# Antibody variants against a Pseudomonas RelE/ParE toxin

The target is a RelE/ParE family toxin from a Pseudomonas type II toxin-antitoxin system.

Target sequence: MRQVLFSALARDDLLQVARFIALDNPERARTFVGELRMQCARLIEQPNLGVSRDDCAKGLRMLPHGRYLIFYCLADDEIKVERVLHSARDIGRLFEKNSIDH

Starting antibody Fv, numbered sequentially along each chain: VH: EVQLVQSGAEVKKPGESLKISCKGSGYVFTLFEIGWVRQMPGKGLEWMGIIYPGDSGTRYSPSFQGQVTISADKSITTAYLQWSSLKASDTAMYYCARVGPLKEYGYWGQGTLVTVSS VL: DIVMTQTPLSSPVTLGQPASISCRSSQSLVTSNLNTYLSWLQQRPGQPPRLLIYDVSFRASGVPDRFSGSGAGTDFTLKISRVEAEDVGVYYCMQDVEYPPTFGGGTKVEIK

Co-folded model of the target and the binder:
């Protein structure tokens, strides 16, 4: 059965997303992070739902939700959510050397 | 429906090992953390530690570091709390809880009573 | 570790009257953001804990609006506007701002 899981960085990212939104709307922070988790759960049945971002790192896919981008890789029966980042960030720099070292 | 179902009550002698379980259902297990909380008879709540089942990463309260082992098997959506050598002072109710995105402990198991006596 | 001190230890209350429970932390729970991971739990006799309030003031799903939370810094309060028989139990505050997470010692609410 296919599984979805978060990297350590992605779990930190989700906490920072919640913190950022909560500066203005604490209840929205809870519901929005819940929505992000629900989007990640959809990848179990639809692993190719996100678009390819091989331009940033080999095998990387991206699924947008609101102003945030869910970056994940698919390997065998695992979907690893690598990062959850605001769309205004310089995404290319964040992945330039350490996304894939096989 | 989100549920955490814990294994049944245990009666043990000092020095015996024990592993109790917490099975999650109704949600994607690897998207949340599981915390463990002890409640000694007639006492308050004590945070023991937490696990992320996706990578089995754990953190322990300093009071429980080296005293118990927290683990998970994501293939059967189950977290565990384990002692290699029980003491009478381990007699307590043990709860698991799912930790949400704002660090809210919103879903709790029914508890597992562990009794350690000679 | 952050010590959470609850007062009173016991709160006997007449049905329909308010109750107020205080939780004080040994250091400020204010961080560089607005989130204060301060929760209130209810434990009815013979039951597991139940989340009432998270993030200082937000009611969990299914919690009646007679429960409210407030506070900042080191001082936090849970109020029950009109105590009902089903509110009997022990109430705990919990912080998860600094590692390790810690609980208050508990406040027993009982009907007088």
């Amino acid at each position: 059965m296919r599984q979805v899981l978060f990297s350590a960085l992605a779990r930190d990212d989700l906490l920072q997303v919640a913190r950022f939104i909560a500066l203005d709307n604490p209840e929205r922070a809870r519901t929005f992070v819940g929505e992000l988790r629900m989007q990640c759960a959809r990848l179990i049945e639809q692993p190719n739902l996100g678009v390819s971002r091989d331009d940033c790192a080999k095998g990387l896919r991206m699924l947008p939700h609101g102003r945030y981008l869910i970056f994940y890789c698919l390997a065998d029966d695992e979907i690893k959510v690598e990062r959850v980042l605001h769309s205004a960030r310089d995404i290319g720099r964040l992945f330039e050397k350490n996304s894939i070292d096989h | 429906e989100v549920q955490l179902v814990q294994s049944g009550a245990e009666v043990k002698k000092p020095g015996e090992s024990l592993k109790i379980s917490c099975k999650g259902s109704g949600y994607v297990f690897t998207l949340f953390e599981i915390g463990w909380v002890r409640q000694m008879p007639g006492k308050g709540l004590e945070w023991m530690g937490i696990i992320y089942p996706g990578d089995s990463g754990t953190r322990y309260s300093p009071s429980f570091q080296g005293q118990v082992t927290i683990s998970a098997d994501k293939s059967i959506t189950t977290a565990y709390l384990q002692w290699s050598s029980l003491k009478a002072s381990d007699t307590a109710m043990y709860y698991c809880a799912r930790v949400g995105p704002l660090k809210e402990y919103g879903y709790w198991g029914q508890g597992t009573l562990v009794t350690v006596s000679s | 570790d952050i010590v959470m001190t609850q007062t009173p230890l016991s709160s006997p209350v007449t049905l329909g009257q308010p109750a107020s429970i205080s939780c004080r932390s040994s250091q400020s729970l204010v961080t560089s953001n607005l989130n204060t991971y301060l929760s209130w739990l209810q434990q009815r006799p013979g039951q597991p804990p139940r989340l009432l309030i998270y993030d200082v003031s937000f009611r969990a799903s299914g919690v009646p609006d007679r429960f409210s939370g407030s506070g900042a810094g080191t001082d936090f309060t849970l109020k029950i506007s009109r105590v009902e028989a089903e509110d009997v139990g022990v109430y705990y505050c919990m912080q998860d701002v600094e590692y390790p997470p810690t609980f208050g010692g508990g406040t027993k609410v009982e009907i007088k």

Every structure here, and every gain, loss or neutral effect, is computed rather than measured.

## The heavy-chain loops and their light-chain neighbours

Is binding gained or reduced by mutating heavy leucine 31 to tyrosine, phenylalanine 32 to tryptophan and aspartate 55 to asparagine?

Result: Predicted binding is greatly reduced. In the parent sequence, heavy Leu31 and Phe32 lie against target Arg37, and heavy Asp55 forms a salt bridge with target Arg11. Crowding and lost charge may both matter, but the design has no reliable structure.

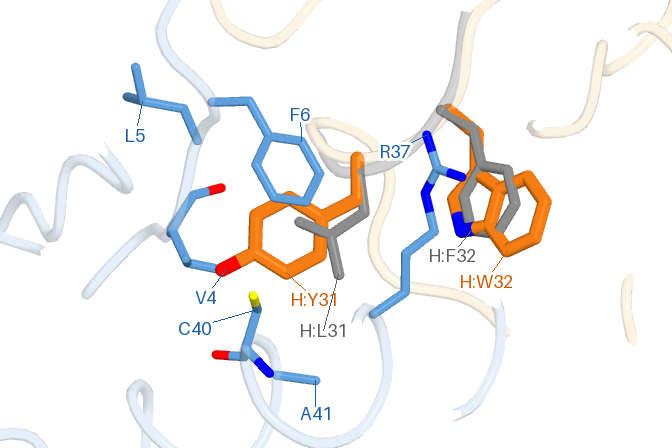
Heavy leucine 31 to tyrosine and phenylalanine 32 to tryptophan are overlaid on the parent pose near target Phe6 and Arg37, with old side chains gray, new ones orange and target residues blue. These views use one predicted model apiece and draw its polar contacts as dashes; the text goes by what most predictions agree on, which may be fewer bonds.

Does changing heavy tyrosine 52 to aspartate, heavy aspartate 55 to tyrosine and light asparagine 35 to aspartate give the target a stronger partner?

Result: No, a far weaker one is predicted. Heavy Tyr52 normally hydrogen-bonds to the backbone of target Phe6 and joins heavy Asp55 around target Arg11, while light Asn35 only grazes the target. The new arrangement is uncertain, but disrupting that heavy-chain pair is a plausible cause.

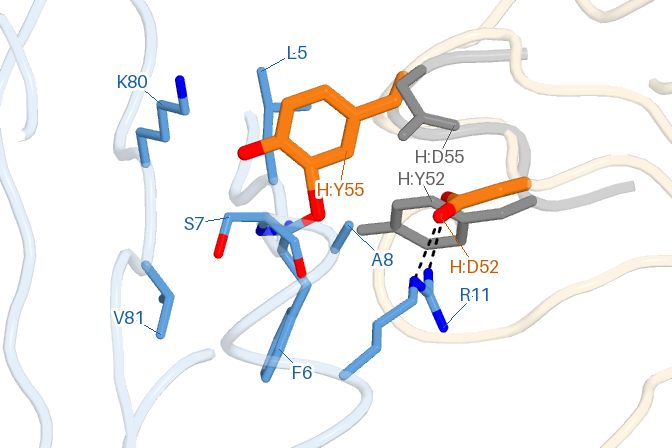
Heavy tyrosine 52 to aspartate and aspartate 55 to tyrosine appear beside target Phe6 and Arg11.

How does mutating heavy leucine 31 to asparagine, heavy proline 101 to glutamine and light phenylalanine 58 to tyrosine alter recognition?

Result: Modelled recognition worsens. Heavy Leu31 ordinarily meets target Val4 and Phe6, and heavy Pro101 meets target Val33. Polar amides may suit these nonpolar surfaces poorly, though their contacts cannot be assigned.

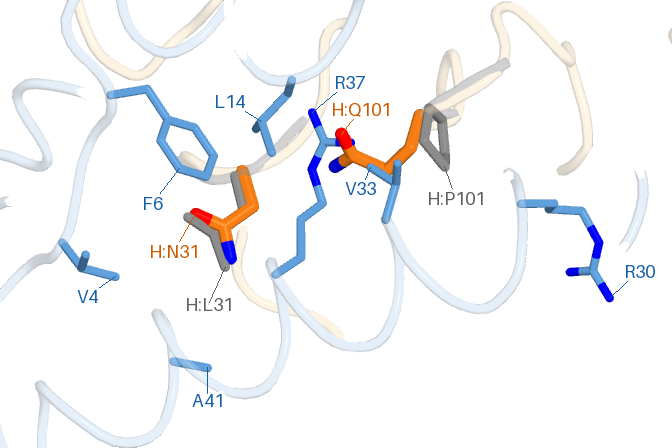
Heavy proline 101 to glutamine and leucine 31 to asparagine are overlaid on the parent pose near target Phe6 and Val33.

How does a design with heavy leucine 31 to proline, proline 101 to arginine and leucine 102 to glutamate bind?

Result: It is expected to bind far more weakly than the parent sequence. No dependable pose emerges. Proline could distort the backbone through which heavy Leu31 hydrogen-bonds to target Arg37, and heavy Arg101 brings positive charge near target Arg30 and Arg37.

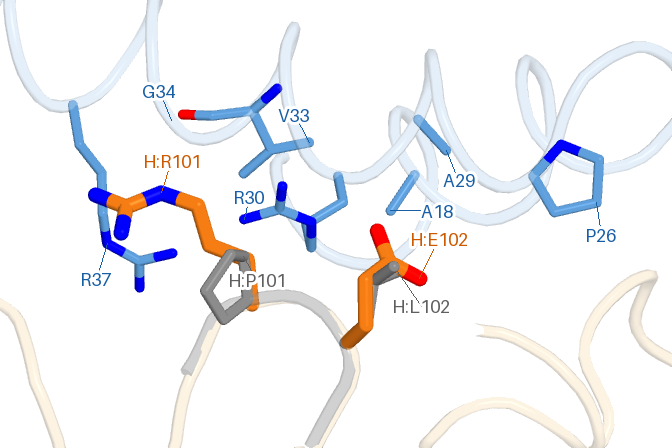
Heavy proline 101 to arginine and leucine 102 to glutamate are overlaid on the parent pose near target Arg30, Val33 and Arg37.

Is binding gained or reduced with heavy phenylalanine 32 to tyrosine, heavy leucine 102 to glutamate and light asparagine 33 to phenylalanine?

Result: Computed binding falls sharply. The original residues rest against target Arg37, Arg30 and Arg19, respectively. With all three changed and no trustworthy structure, the contacts do not single out a cause.

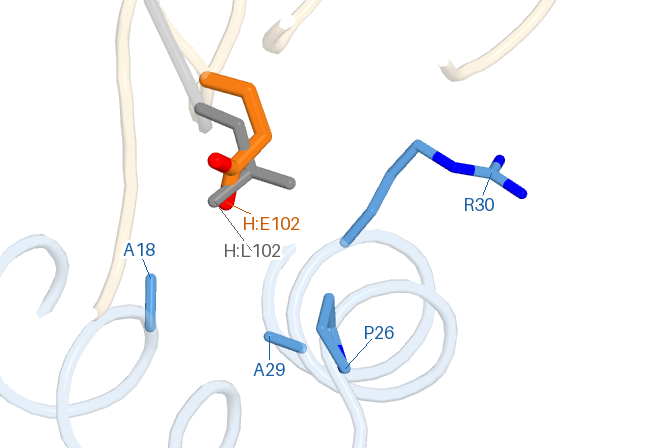
Heavy leucine 102 to glutamate is shown with target Ala18, Pro26, Ala29 and Arg30.

## CDR-H3, CDR-L2 and the target helices

Does changing heavy proline 101 to threonine and light phenylalanine 58 to arginine give the target a stronger partner?

Result: No, a roughly equivalent one is predicted, and the parent sequence stays. Heavy Thr101 keeps the contact with target Val33, adds Leu14 and Leu15, and hydrogen-bonds to Arg37. Light Arg58 retains target Pro26 but loses Glu27, as does light Tyr54 its hydrogen bond to that glutamate. Heavy Leu31 also leaves target Val4, and light Leu34 leaves target Leu23, so gains and losses may cancel.

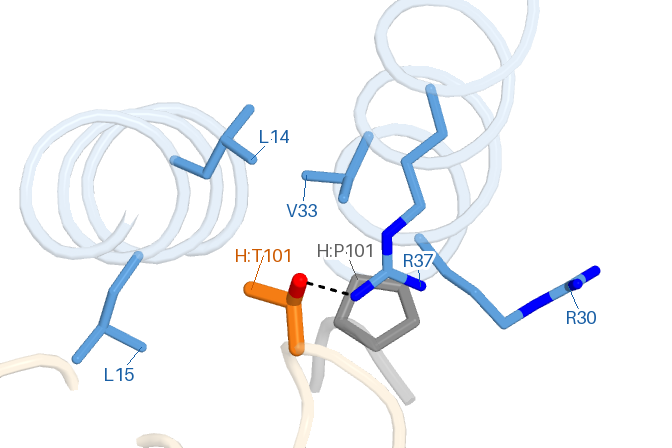
Heavy proline 101 to threonine is shown among target Leu14, Leu15, Val33 and Arg37.

How does recognition change with heavy aspartate 55 to tyrosine, heavy proline 101 to glutamate and light phenylalanine 58 to arginine?

Result: Predicted recognition becomes much worse. The pose is uncertain, but heavy Tyr55 cannot form the salt bridge to target Arg11, and heavy Glu101 may force a charge against nonpolar target Val33.

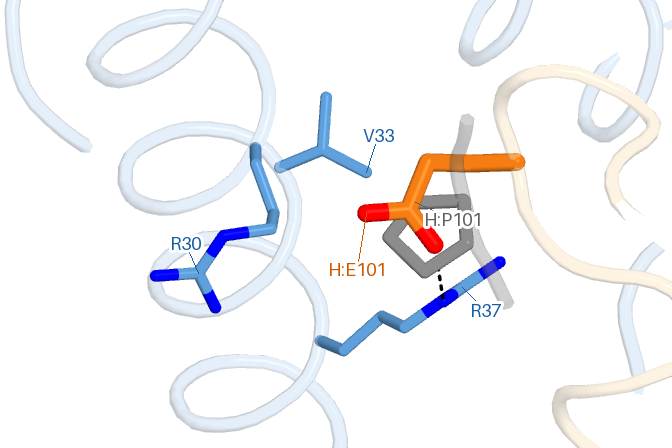
Heavy proline 101 to glutamate appears near target Arg30, Val33 and Arg37.

How does a design with heavy proline 101 to asparagine, light asparagine 33 to aspartate and light phenylalanine 58 to lysine compare with the parent sequence?

Result: It is modelled to bind far more weakly. Polar side chains replace the rings lying against target Val33 and Pro26, which may cost packing. Without a credible pose, it is unclear whether light Asp33 pairs with target Arg19.

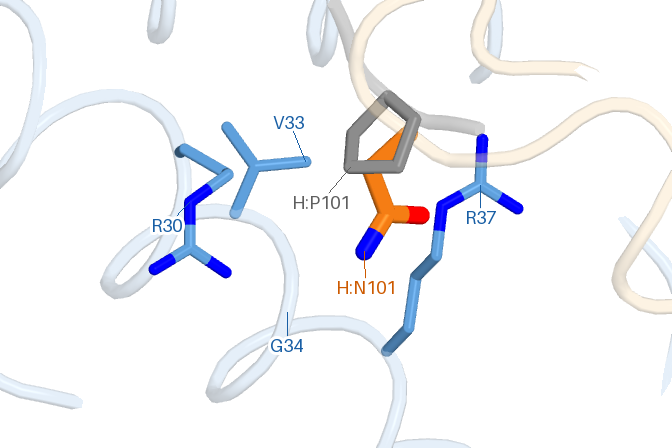
Heavy proline 101 to asparagine appears near target Arg30, Val33 and Arg37.

Is binding gained or reduced with heavy glycine 57 to aspartate, heavy proline 101 to glycine and light aspartate 55 to tryptophan?

Result: A gain is predicted, and this design becomes the parent sequence. Heavy Asp57 forms a salt bridge with target Arg11 where glycine has no steady contact. Light Trp55 covers target Ala18 and Ala22, replacing an aspartate that merely brushes target Pro26. Small alanines leave room for a broad ring on a helix surface. These additions probably outweigh the contact with target Val33 that heavy Gly101 gives up.

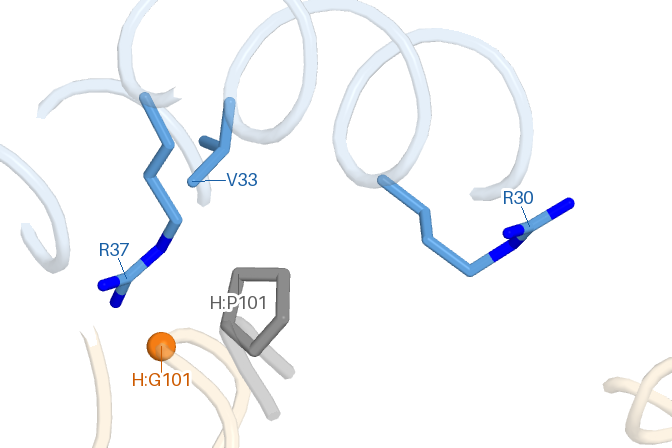
Heavy proline 101 to glycine is shown beside target Arg30, Val33 and Arg37.

Does mutating heavy leucine 102 to glutamate, light asparagine 35 to serine and light phenylalanine 58 to tyrosine make a stronger partner?

Result: Yes, a stronger one is predicted, and all three mutations carry forward. Heavy Glu102 trades packing against target Ala18 and Arg30 for a salt bridge with target Arg37. Light Tyr58 reaches target Glu27 as well as Pro26, while light Ser35 eases away from target Arg19. Heavy Asp55 loses its bridge to target Arg11. Heavy Glu102 also occurs in two much poorer designs, so it cannot simply take the credit.

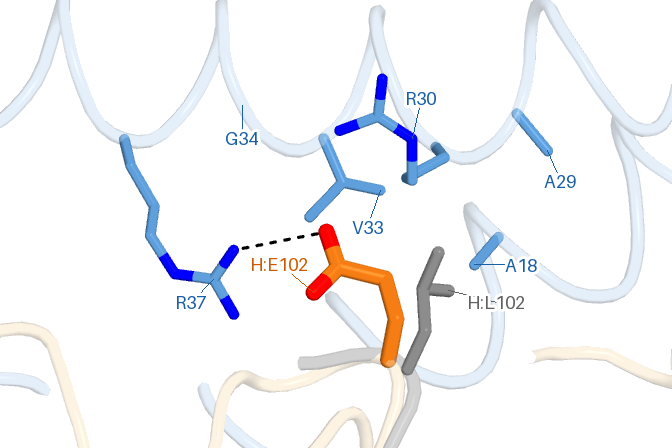
Heavy leucine 102 to glutamate is shown with target Ala18, Arg30 and Arg37.

## Around target Arg11 and Arg37

How does mutating heavy phenylalanine 32 to tyrosine, tyrosine 52 to phenylalanine and glycine 101 to proline alter recognition?

Result: Computed recognition worsens greatly. Heavy Phe52 lacks the hydroxyl that likely bonds to the backbone of target Phe6, while heavy Tyr32 adds one near target Arg37. Proline fits the starting loop but may not fit this one. No reliable structure separates these possibilities.

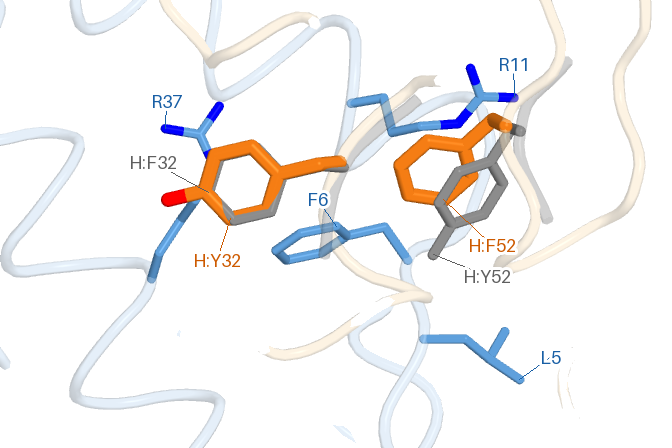
Heavy tyrosine 52 to phenylalanine and phenylalanine 32 to tyrosine are overlaid on the parent pose near target Phe6, Arg11 and Arg37.

How does a design with heavy threonine 30 to leucine and aspartate 55 to isoleucine bind?

Result: It is predicted to bind far more weakly than the parent sequence. Heavy Thr30 hydrogen-bonds to the backbone of target Val4, which a leucine side chain cannot do. Heavy Asp55 now only skims target Arg11, though its charge may still help. The new contacts are unresolved.

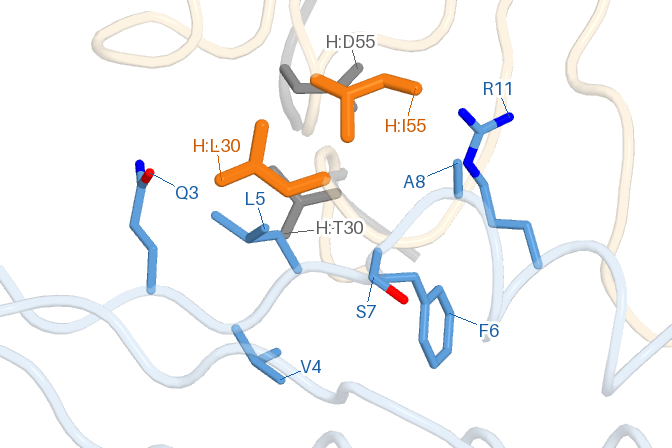
Heavy threonine 30 to leucine and aspartate 55 to isoleucine are overlaid on the parent pose near target Val4 and Arg11.

Is binding gained or reduced with heavy aspartate 57 to glutamate, heavy glutamate 102 to aspartate and light tyrosine 58 to valine?

Result: Modelled binding is greatly reduced. Heavy Glu57 keeps the salt bridge to target Arg11, but the shorter heavy Asp102 loses the one to target Arg37. Light Val58 holds target Pro26 without Glu27, and light Asn33 leaves target Arg19. Preserving charge is apparently not enough when reach is lost.

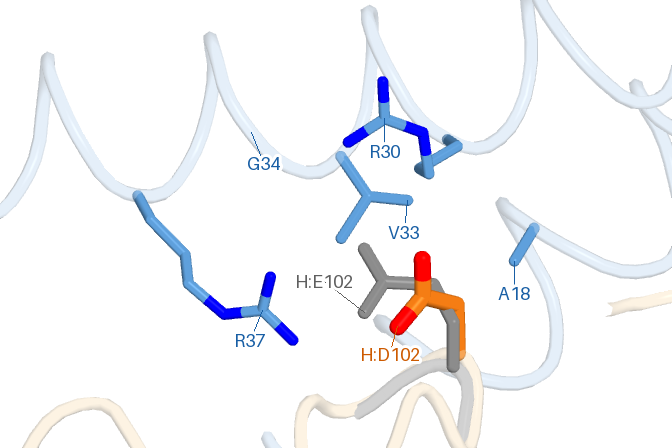
Heavy glutamate 102 to aspartate appears with target Ala18, Arg30 and Arg37.

Does changing heavy glycine 101 to alanine and glutamate 102 to leucine give the target a stronger partner?

Result: Yes, a far stronger one is predicted, and it becomes the parent sequence. Heavy Ala101 regains target Val33. Heavy Leu102 gives up the bridge to target Arg37 and nestles among target Ala18, Ala22, Pro26, Ala29 and Arg30. Heavy Glu104 gains a salt bridge with target Arg30 and light Tyr54 meets target Pro26, although light Trp55 loses target Ala29. Filling this largely nonpolar patch seems worth the trade, but neither mutation is tested alone.

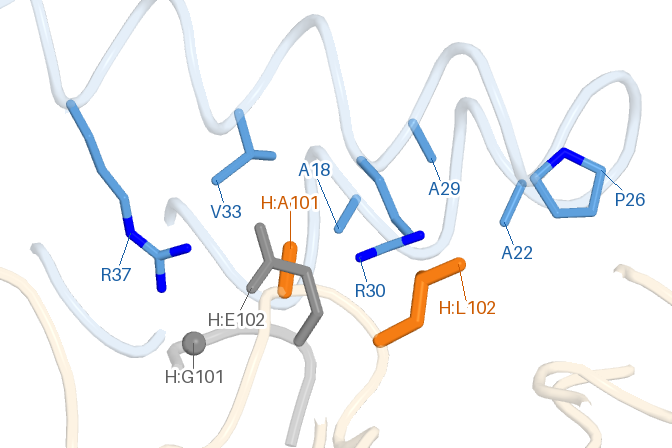
Heavy glutamate 102 to leucine and glycine 101 to alanine appear among target Ala18, Ala22, Arg30 and Val33.

How does recognition change with heavy leucine 31 to asparagine, heavy aspartate 55 to asparagine and light tryptophan 55 to aspartate?

Result: Predicted recognition is far worse. The mutations remove the heavy-chain leucine against target Phe6 and Arg37, a negative charge near target Arg11, and the light-chain ring over target Ala22 and Pro26. Lost packing is a likely contributor, though the design cannot be placed reliably.

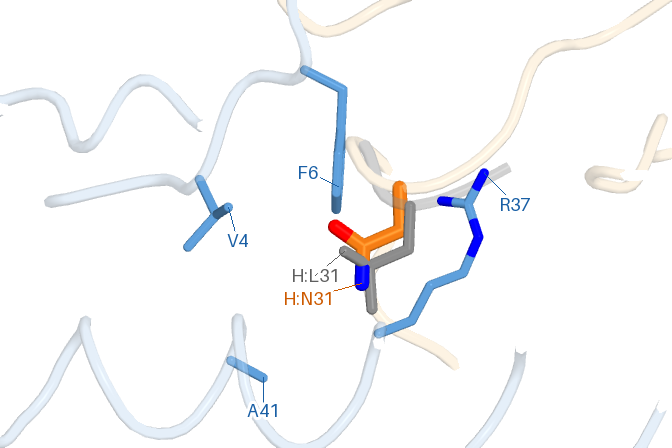
Heavy leucine 31 to asparagine is shown near target Val4, Phe6 and Arg37.

## The whole interface

The best design carries heavy glycine 57 to aspartate and proline 101 to alanine, with light asparagine 35 to serine, aspartate 55 to tryptophan and phenylalanine 58 to tyrosine. Its interface is modelled confidently, and its predicted binding is far better than the starting design's.

Final sequence: VH: EVQLVQSGAEVKKPGESLKISCKGSGYVFTLFEIGWVRQMPGKGLEWMGIIYPGDSDTRYSPSFQGQVTISADKSITTAYLQWSSLKASDTAMYYCARVGALKEYGYWGQGTLVTVSS VL: DIVMTQTPLSSPVTLGQPASISCRSSQSLVTSNLSTYLSWLQQRPGQPPRLLIYWVSYRASGVPDRFSGSGAGTDFTLKISRVEAEDVGVYYCMQDVEYPPTFGGGTKVEIK

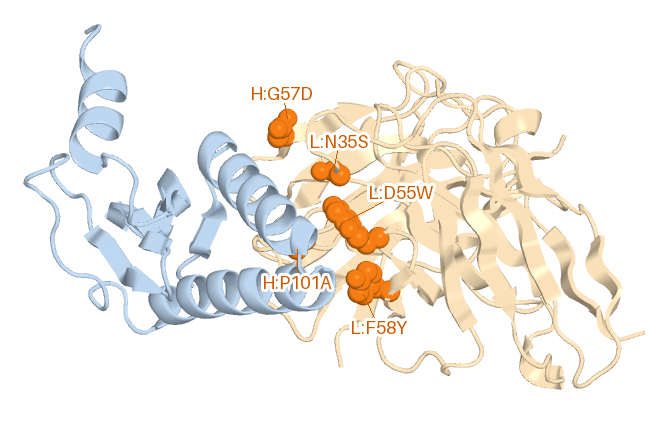
The final complex shows the target in pale blue and the binder in pale orange, with side chains that differ from the start as orange spheres.

Along the target's strand, the predictions favor hydroxyl-bearing heavy Thr30 and Tyr52, which bond to the backbone of target Val4 and Phe6. They favor nonpolar heavy Leu31 and Phe32 against target Arg37, and acidic heavy Glu33 and Asp57 paired with target Arg11.

On the helices, they favor a small residue such as alanine at heavy 101, leucine at heavy 102 in the alanine-rich patch, and heavy Glu104 opposite target Arg30. Aromatic light Tyr54, Trp55 and Tyr58 gather around target Pro26.

The predictions disfavor designs that replace heavy Thr30, Leu31, Phe32, Tyr52 or Asp55, or put an amide or charged side chain at heavy 101. Because every design changes several residues at once, each of these preferences remains an inference.